# Refining a minibinder against an Aureivirga marina sorting domain

The binder covers a patch of β-strands and an adjoining loop on the T9SS type B sorting domain-containing protein of Aureivirga marina. The strands display aromatic side chains, while the loop mixes charged residues with a tyrosine and a glycine. Nothing here has been measured: every structure and outcome is a computed prediction.

Target sequence: GGGCENPVLAFGVIDFPKYFTPNNDGIHDVWKIQGLESGDYESIEIYIFDRYGKVITKLDPQTGWNGLSLRGNPLPSTDYWFTLDIVKKVGRLDDGSAVNRRFTRKGHFSLIRR

Starting binder, 77 residues: SEEEELSPELLRIYLDFVSFMISYIKRKAKSRKVKRLIKEVEKAIEEAKKNPKKVKKLRKLMKKLWDAFDEEEEEES

A model of the two together, with the target as the first chain:
Amino acid sequence: GGGCENPVLAFGVIDFPKYFTPNNDGIHDVWKIQGLESGDYESIEIYIFDRYGKVITKLDPQTGWNGLSLRGNPLPSTDYWFTLDIVKKVGRLDDGSAVNRRFTRKGHFSLIRR
Amino acid sequence: SEEEELSPELLRIYLDFVSFMISYIKRKAKSRKVKRLIKEVEKAIEEAKKNPKKVKKLRKLMKKLWDAFDEEEEEES
């Protein structure tokens, strides 16, 4: 039926990996939010923070994060935190104007150097 | 070392993020030490909203809180 409206369902499946291992072996070398490339998004903003709240980088959703500081130095094995802020077109009004919904998510993941 | 003062946009993002972290820790906190530190951080968040230079103090308190919380989690295991 058409009576149930859940804003989360409007964004499809977005997956947030719980860890990554940036050791350049071709496996889990970057941390990347999954599912963003399949959507018709008006905007995507992603920030990575250390556990103390310092902004590490603004993340490119297509490339992900390789575990380096902005200066290119390897960051330590610990938890890191993110914010995701996206705007998606979810419909149109009768006059053709876009109806947009904002979705925000915060979370954390582990950087593991083996 | 100390960072330069955050822009208004980055300050808003930072404070929203720290508030989220505090909510996460608060949900899991057990000891009086960790709970007391949470209250100190909450107060420091409000101070930083009024005076961005207080972010340095807030960051130091966040490190203190994480250290105490990590010790609590280790004792649980």

The binder's helix 1 runs across the target's Y47, F49 and W81. Helix 3 meets the target's loop, D50 to V55, around R51 and Y52. Each trial changes the binder and is compared with the parent, the best design up to that point.

## Trial 1: F17W + R59Y

F17, in helix 1, rests on the target's F49, G53 and W81, while R59, in helix 3, grazes the target's Y52 and K54. The predicted verdict on the pair is reduced binding, and the parent stays. No reliable bound structure emerges. Tryptophan may be too bulky for this spot, but the two changes cannot be judged separately.

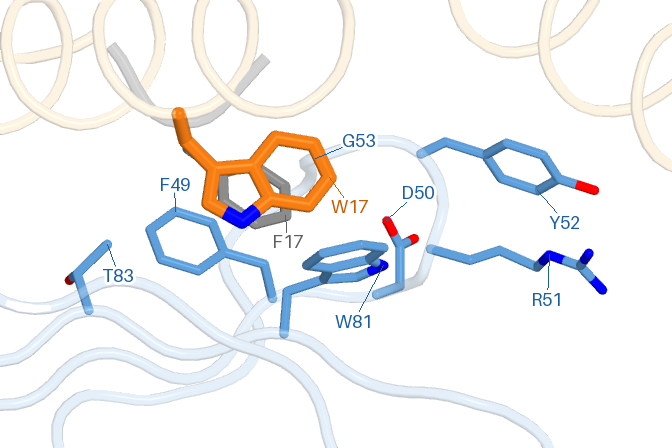
F17W near target F49, G53 and W81, with the old side chain in gray, the new one in orange and target residues in blue. The close-ups each come from a single predicted structure, whose polar contacts are dashed; the text goes by what most predictions agree on, which may be fewer bonds.

## Trial 2: F20L

F20, in helix 1, lies against the target's W81, K106 and G107. F20L likely makes a looser binder than the parent and is dropped. The modelled complex becomes uncertain. Leucine is still hydrophobic, so the loss suggests that the ring's reach or flat shape matters.

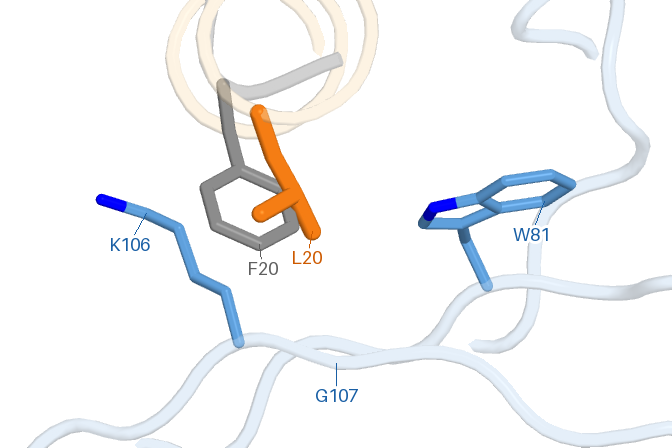
F20L beside target W81, K106 and G107.

## Trial 3: I13N + D70N

I13, in helix 1, contacts the target's Y47 and F49, and D70, in helix 3, forms a salt bridge with the target's R51. The computed effect on binding is a large reduction, so neither change is kept. The binder has no dependable placement. Putting a polar amide against aromatic rings and removing a charge pair could both be costly.

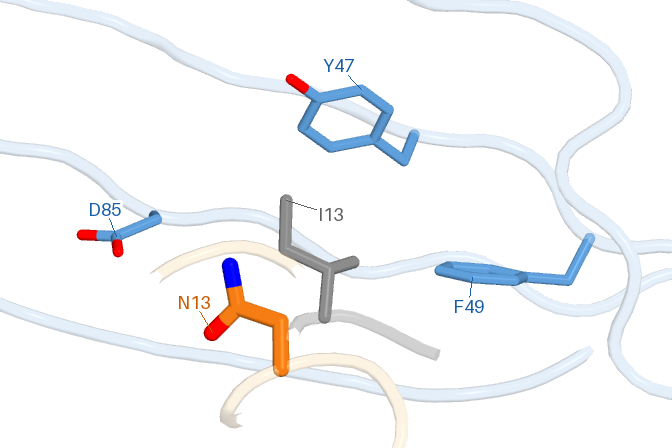
I13N with target Y47, F49 and D85.

## Trial 4: E9R + F17Y

E9, in helix 1, sits near the target's E45, another negative charge, and F17 lies on the target's F49, G53 and W81. With these changes, affinity will probably decrease, and the parent stands. The binder's position is again unresolved. Arginine should relieve the repulsion, so the hydroxyl added in hydrophobic surroundings is a plausible but unproven culprit.

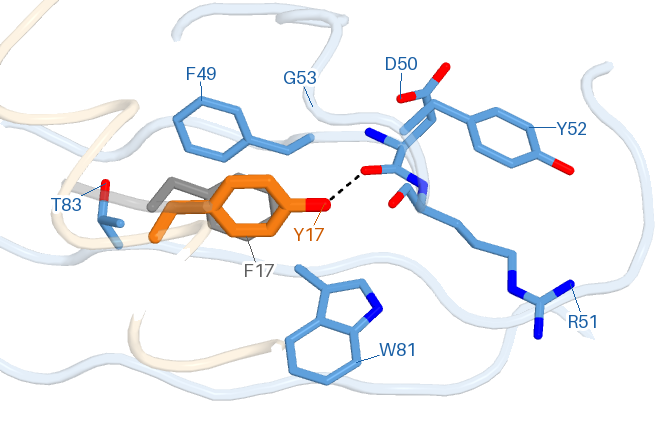
F17Y near target F49, G53 and W81.

## Trial 5: Y14V

Y14, in helix 1, leans on the target's G53. In a word, the prediction for Y14V is better, and this design becomes the parent.

V14 only brushes the target's F49, G53 and V55, and the gains appear in helix 3. R59 now hydrogen-bonds to the backbone of target G53 and lies along target K54, while M62 reaches target Y52. The tyrosine may have been holding the binder away from the loop. A residue can touch the target and still be in the way.

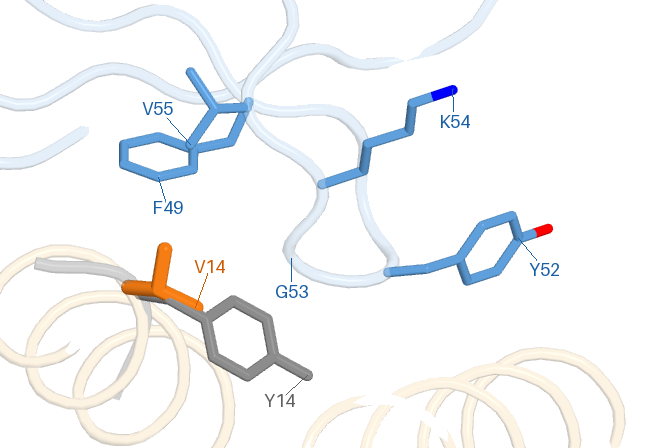
Y14V beside target F49, G53 and V55.

## Trial 6: L10E

L10, early in helix 1, rests against the target's Y47. The computed verdict on L10E is reduced binding, and leucine stays. Glutamate makes no lasting contact with the target. A charged group that favors water is presumably a poor substitute for a hydrocarbon covering an aromatic ring.

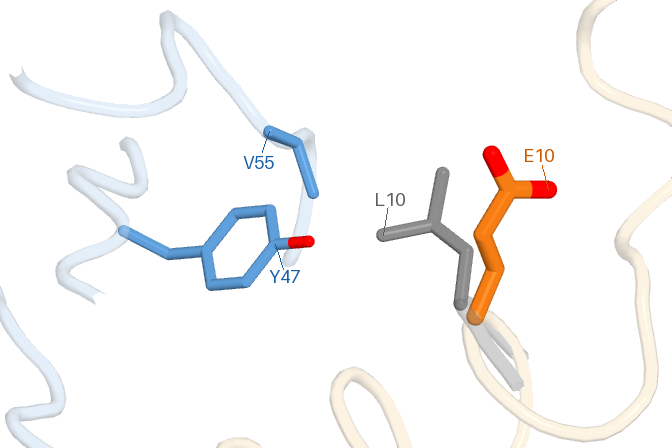
L10E with target Y47 and V55.

## Trial 7: E2W

E2, in the binder's N-terminal loop, only skims the target's K54. E2W likely makes the binder neither tighter nor looser and is not adopted. Tryptophan skims the same lysine, apparently finding nowhere to settle. The hydrogen bond from binder R59 to target G53 disappears, which suggests that this bond is not essential.

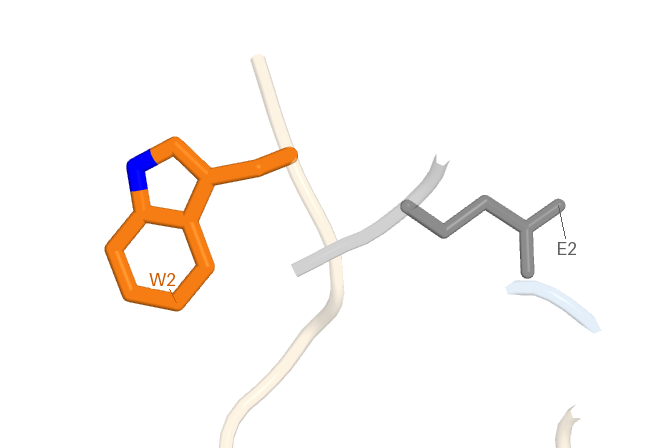
E2W, with the old binder overlaid on the new pose and no target residue near enough to draw.

## Trial 8: L10A

This change shortens L10, the leucine that meets the target's Y47. Its predicted effect on binding is a reduction, so the parent is retained. Alanine has no stable target contact, and binder R59 loses its hydrogen bond to target G53. Since a neutral replacement also does poorly, L10E probably suffered from losing leucine's contact, and not simply from adding charge.

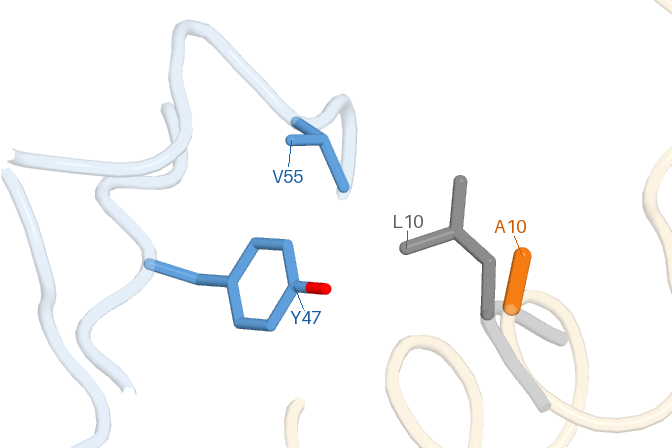
L10A with target Y47 and V55.

## Trial 9: F17Y + Y24H

In this parent, F17 touches the target's F49, G53, W81 and T83, and Y24, farther along helix 1, touches the target's W81. After both changes, affinity is expected to fall, and they are discarded.

H24 still meets W81. Y17 contacts the target's F49, W81, F82, T83 and K106, and hydrogen-bonds to the backbone of F82 and G107. The richer contacts do not explain the loss. Burying a hydroxyl means stripping off its water, a cost the new bonds may not repay, though Y24H could also contribute.

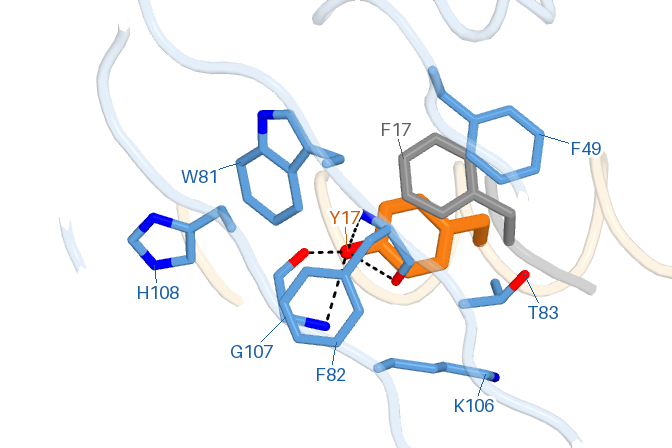
F17Y among target F49, W81, F82, T83, K106 and G107.

## Trial 10: F20L

F20L is now tried in the V14 parent, where F20 still spans the target's W81, K106 and G107. The prediction comes down to much worse, and phenylalanine remains. This time a bound structure is available: leucine keeps W81 and K106 but misses G107. Glycine leaves its backbone open to a flat ring, and leucine seems unable to cover it.

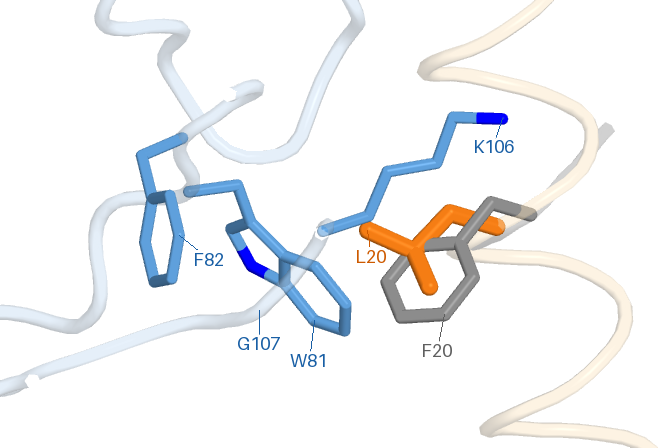
F20L beside target W81, K106 and G107.

## Trial 11: V14T + R59Y

V14 lightly touches the target's F49, G53 and V55. R59 hydrogen-bonds to the backbone of target G53 and runs along target K54. The modelled verdict is improved binding, and both changes pass into the new parent.

T14, similar in shape to valine, keeps the same light contacts. Y59 gives up the hydrogen bond and settles against G53 and K54. Its ring may suit the exposed glycine and the lysine's hydrocarbon stem, but neither change can be credited alone. R59Y also appeared in trial 1, so that loss may reflect F17W or the earlier parent.

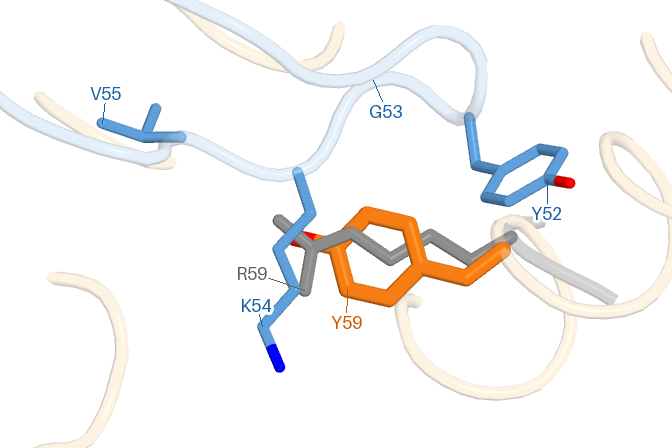
R59Y against target Y52, G53, K54 and V55.

## Trial 12: E2Y + E9H

E2 makes glancing contact with the target's K54, and E9 remains near the like-charged target E45. The pair likely leaves binding about as tight as the parent's and is not carried forward. Y2 finds no steady partner, while H9 hydrogen-bonds to E45. Replacing a repulsion with a bond looks attractive, but water may already screen these charges at the edge of the site.

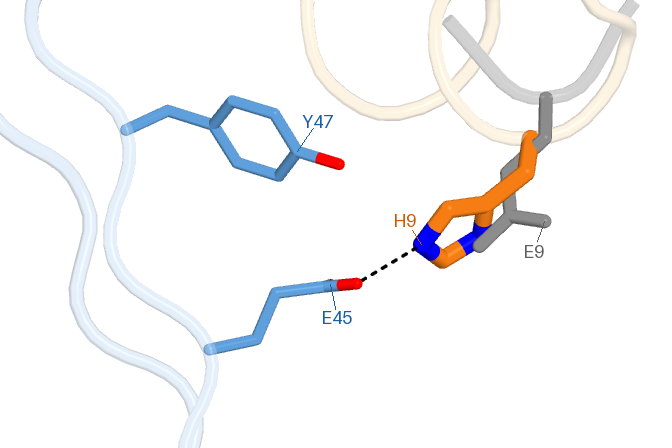
E9H with target E45 and Y47.

## Trial 13: F17Y + V18M

F17 now sits on the target's F49, W81 and T83, and its neighbor V18 just reaches the target's Y52 and G53. The predicted effect on binding is a large reduction, and the parent is kept.

Y17 again bonds to the backbone of target F82 and G107. Binder M18 and M21 come to rest on target G53, while binder Y59 loses that contact, so methionine may crowd the loop. F17Y has now accompanied a loss with three different partners, which casts suspicion on it without isolating it.

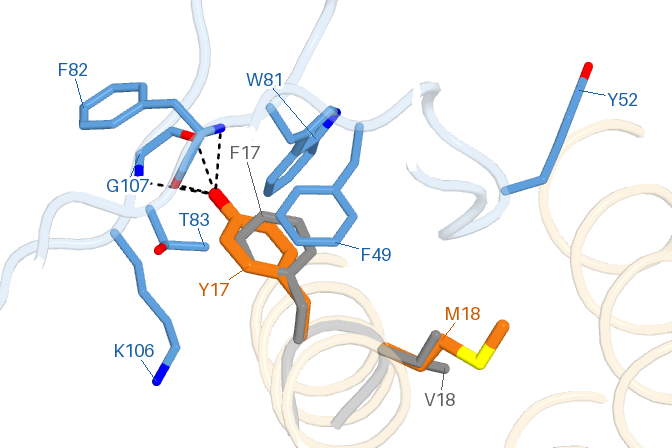
F17Y + V18M near target F49, Y52, W81, F82, T83 and G107.

## Trial 14: I13M + M62W

I13 lies against the target's Y47 and F49, and M62, in helix 3, against the target's Y52. With this pair, affinity will probably drop sharply, so both are set aside. No trustworthy complex is obtained. Both replacements are hydrophobic, which points toward shape: methionine lacks isoleucine's branch, and tryptophan needs much more room. Either could be responsible.

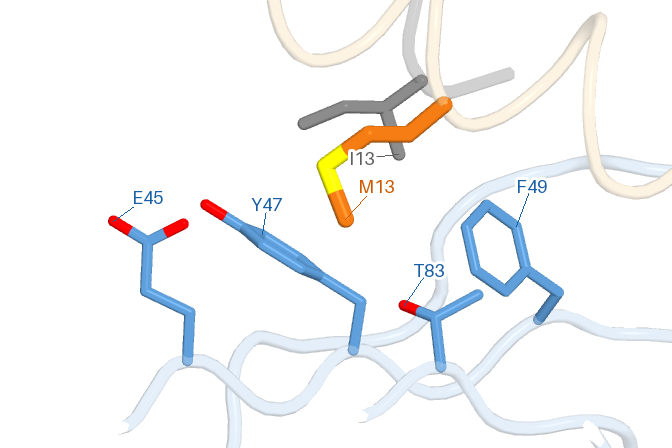
I13M with target E45, Y47, F49 and T83.

## Trial 15: Y24R

Y24 contacts the target's W81 and H108. Summed up in a word, the prediction is neutral, and the parent stays. R24 keeps W81 but not H108, and binder W66 also loses its contact with W81. Arginine's flat, charged end can lie against an aromatic ring, which may compensate.

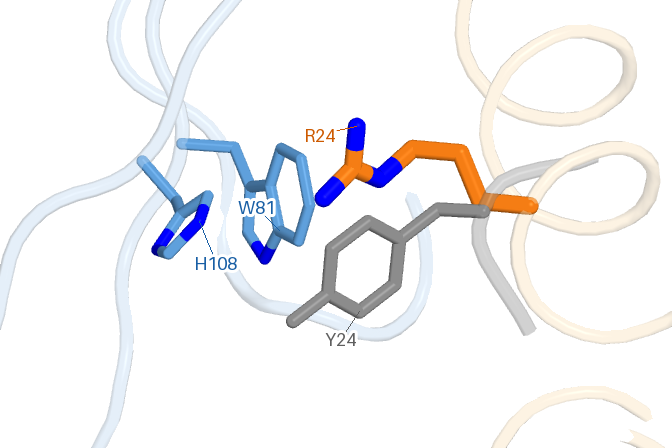
Y24R beside target W81 and H108.

## Trial 16: E2N + D70N

E2 grazes the target's K54, and D70 pairs with the target's R51. The predicted verdict is reduced binding, and neither change survives. Both asparagines lack a persistent target contact. Position 2 has tolerated quite different residues, so the broken salt bridge is the likelier cause: asparagine has aspartate's size without its charge.

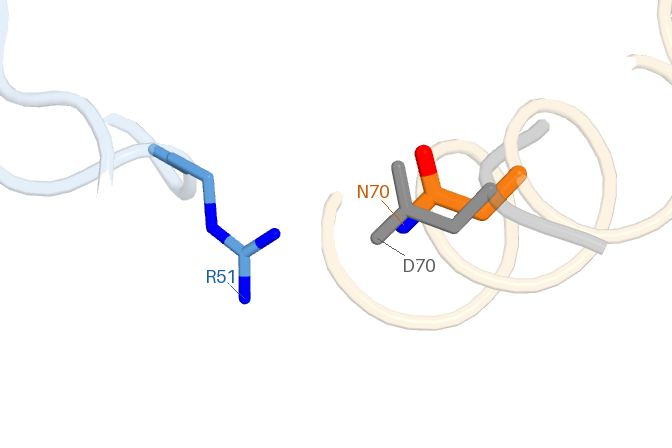
D70N with target R51.

## Trial 17: F17I

F17 rests on the target's F49, W81 and T83. F17I likely makes a much tighter binder, and it becomes the parent.

I17 keeps those contacts and adds the target's K106, while binder I13 now reaches the target's T83. A compact, branched side chain may let helix 1 seat more snugly on the strands. This fits the losses in every design carrying the larger tyrosine or tryptophan here. Because the change is made alone, the gain can be assigned to it.

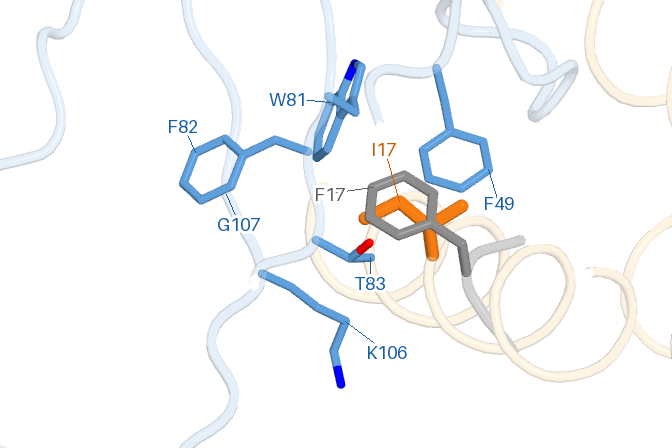
F17I among target F49, W81, T83 and K106.

## Trial 18: L10F + D70P

L10 covers the target's Y47, and D70 holds the salt bridge to the target's R51. The expected effect on binding is a reduction, so the parent is unchanged.

F10 still meets Y47, but P70 has no lasting target contact. Binder T14 gains a hydrogen bond to the backbone of target G53, while I13 leaves target T83 and Y59 leaves target G53. Proline removes the charge and can distort a helix, making it a reasonable suspect, although phenylalanine may also shift the fit.

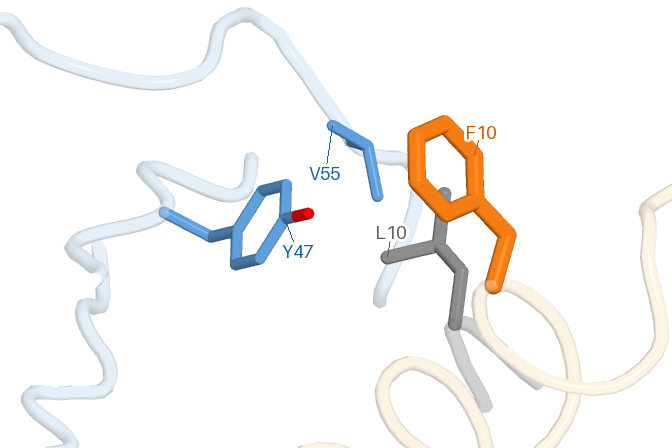
L10F with target Y47 and V55.

## Trial 19: E3T + Y59N

E3, in the binder's N-terminal loop, forms a salt bridge with the target's K54, and Y59 lies on the target's G53 and K54. With these changes, affinity will probably stay put, and the parent is retained. T3 has no steady contact, while N59 hydrogen-bonds to the backbone of target Y52 and still touches K54. The new bond may offset the losses, or the lost contacts may have been worth little.

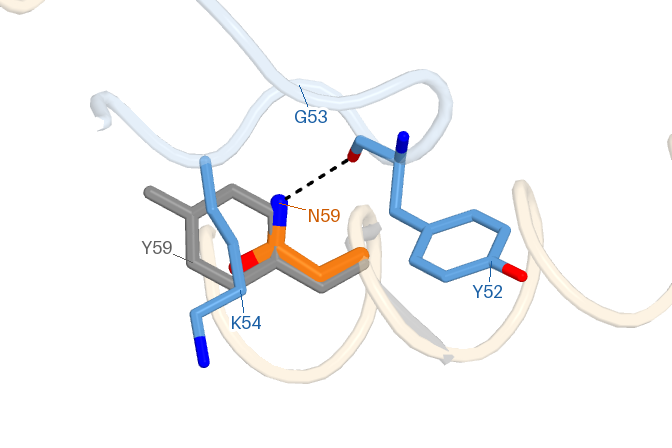
Y59N beside target Y52, G53 and K54.

## The final design

The best design comes from trial 17 and carries Y14T + F17I + R59Y. It is predicted to bind far better than the start, with a confidently modelled interface.

Final sequence: SEEEELSPELLRITLDIVSFMISYIKRKAKSRKVKRLIKEVEKAIEEAKKNPKKVKKLYKLMKKLWDAFDEEEEEES

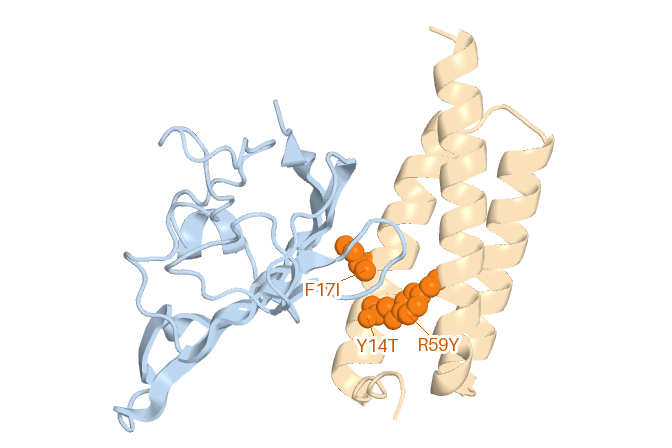
The whole final complex, with the target in pale blue, the binder in pale orange and side chains that differ from the start as orange spheres.

## What this target wants from a binder

The predictions favor a well-fitted hydrophobic face on helix 1: leucine at 10 against target Y47, isoleucine at 13 against Y47, F49 and T83, a compact isoleucine at 17 by F49 and W81, and phenylalanine at 20 across W81, K106 and G107. At 14, they favor a small residue, valine or threonine, next to the target's loop.

On helix 3, they favor aspartate at 70 opposite target R51, though it is never changed alone. Binder M21, K63 and W66 also contact the R51, Y52 and W81 region but go untested, and M62, on target Y52, is changed only in a pair. Binder positions 2, 3, 9, 24 and 59 each accept some substitution with little predicted effect.

The predictions disfavor shrinking or charging position 10, replacing the ring at 20 with leucine, and putting tyrosine at 14. On evidence from paired changes, they also argue against larger aromatics at 17, altering I13 and removing the charge at 70. Overall, they favor close hydrophobic fit over extra bulk or additional hydrogen bonds.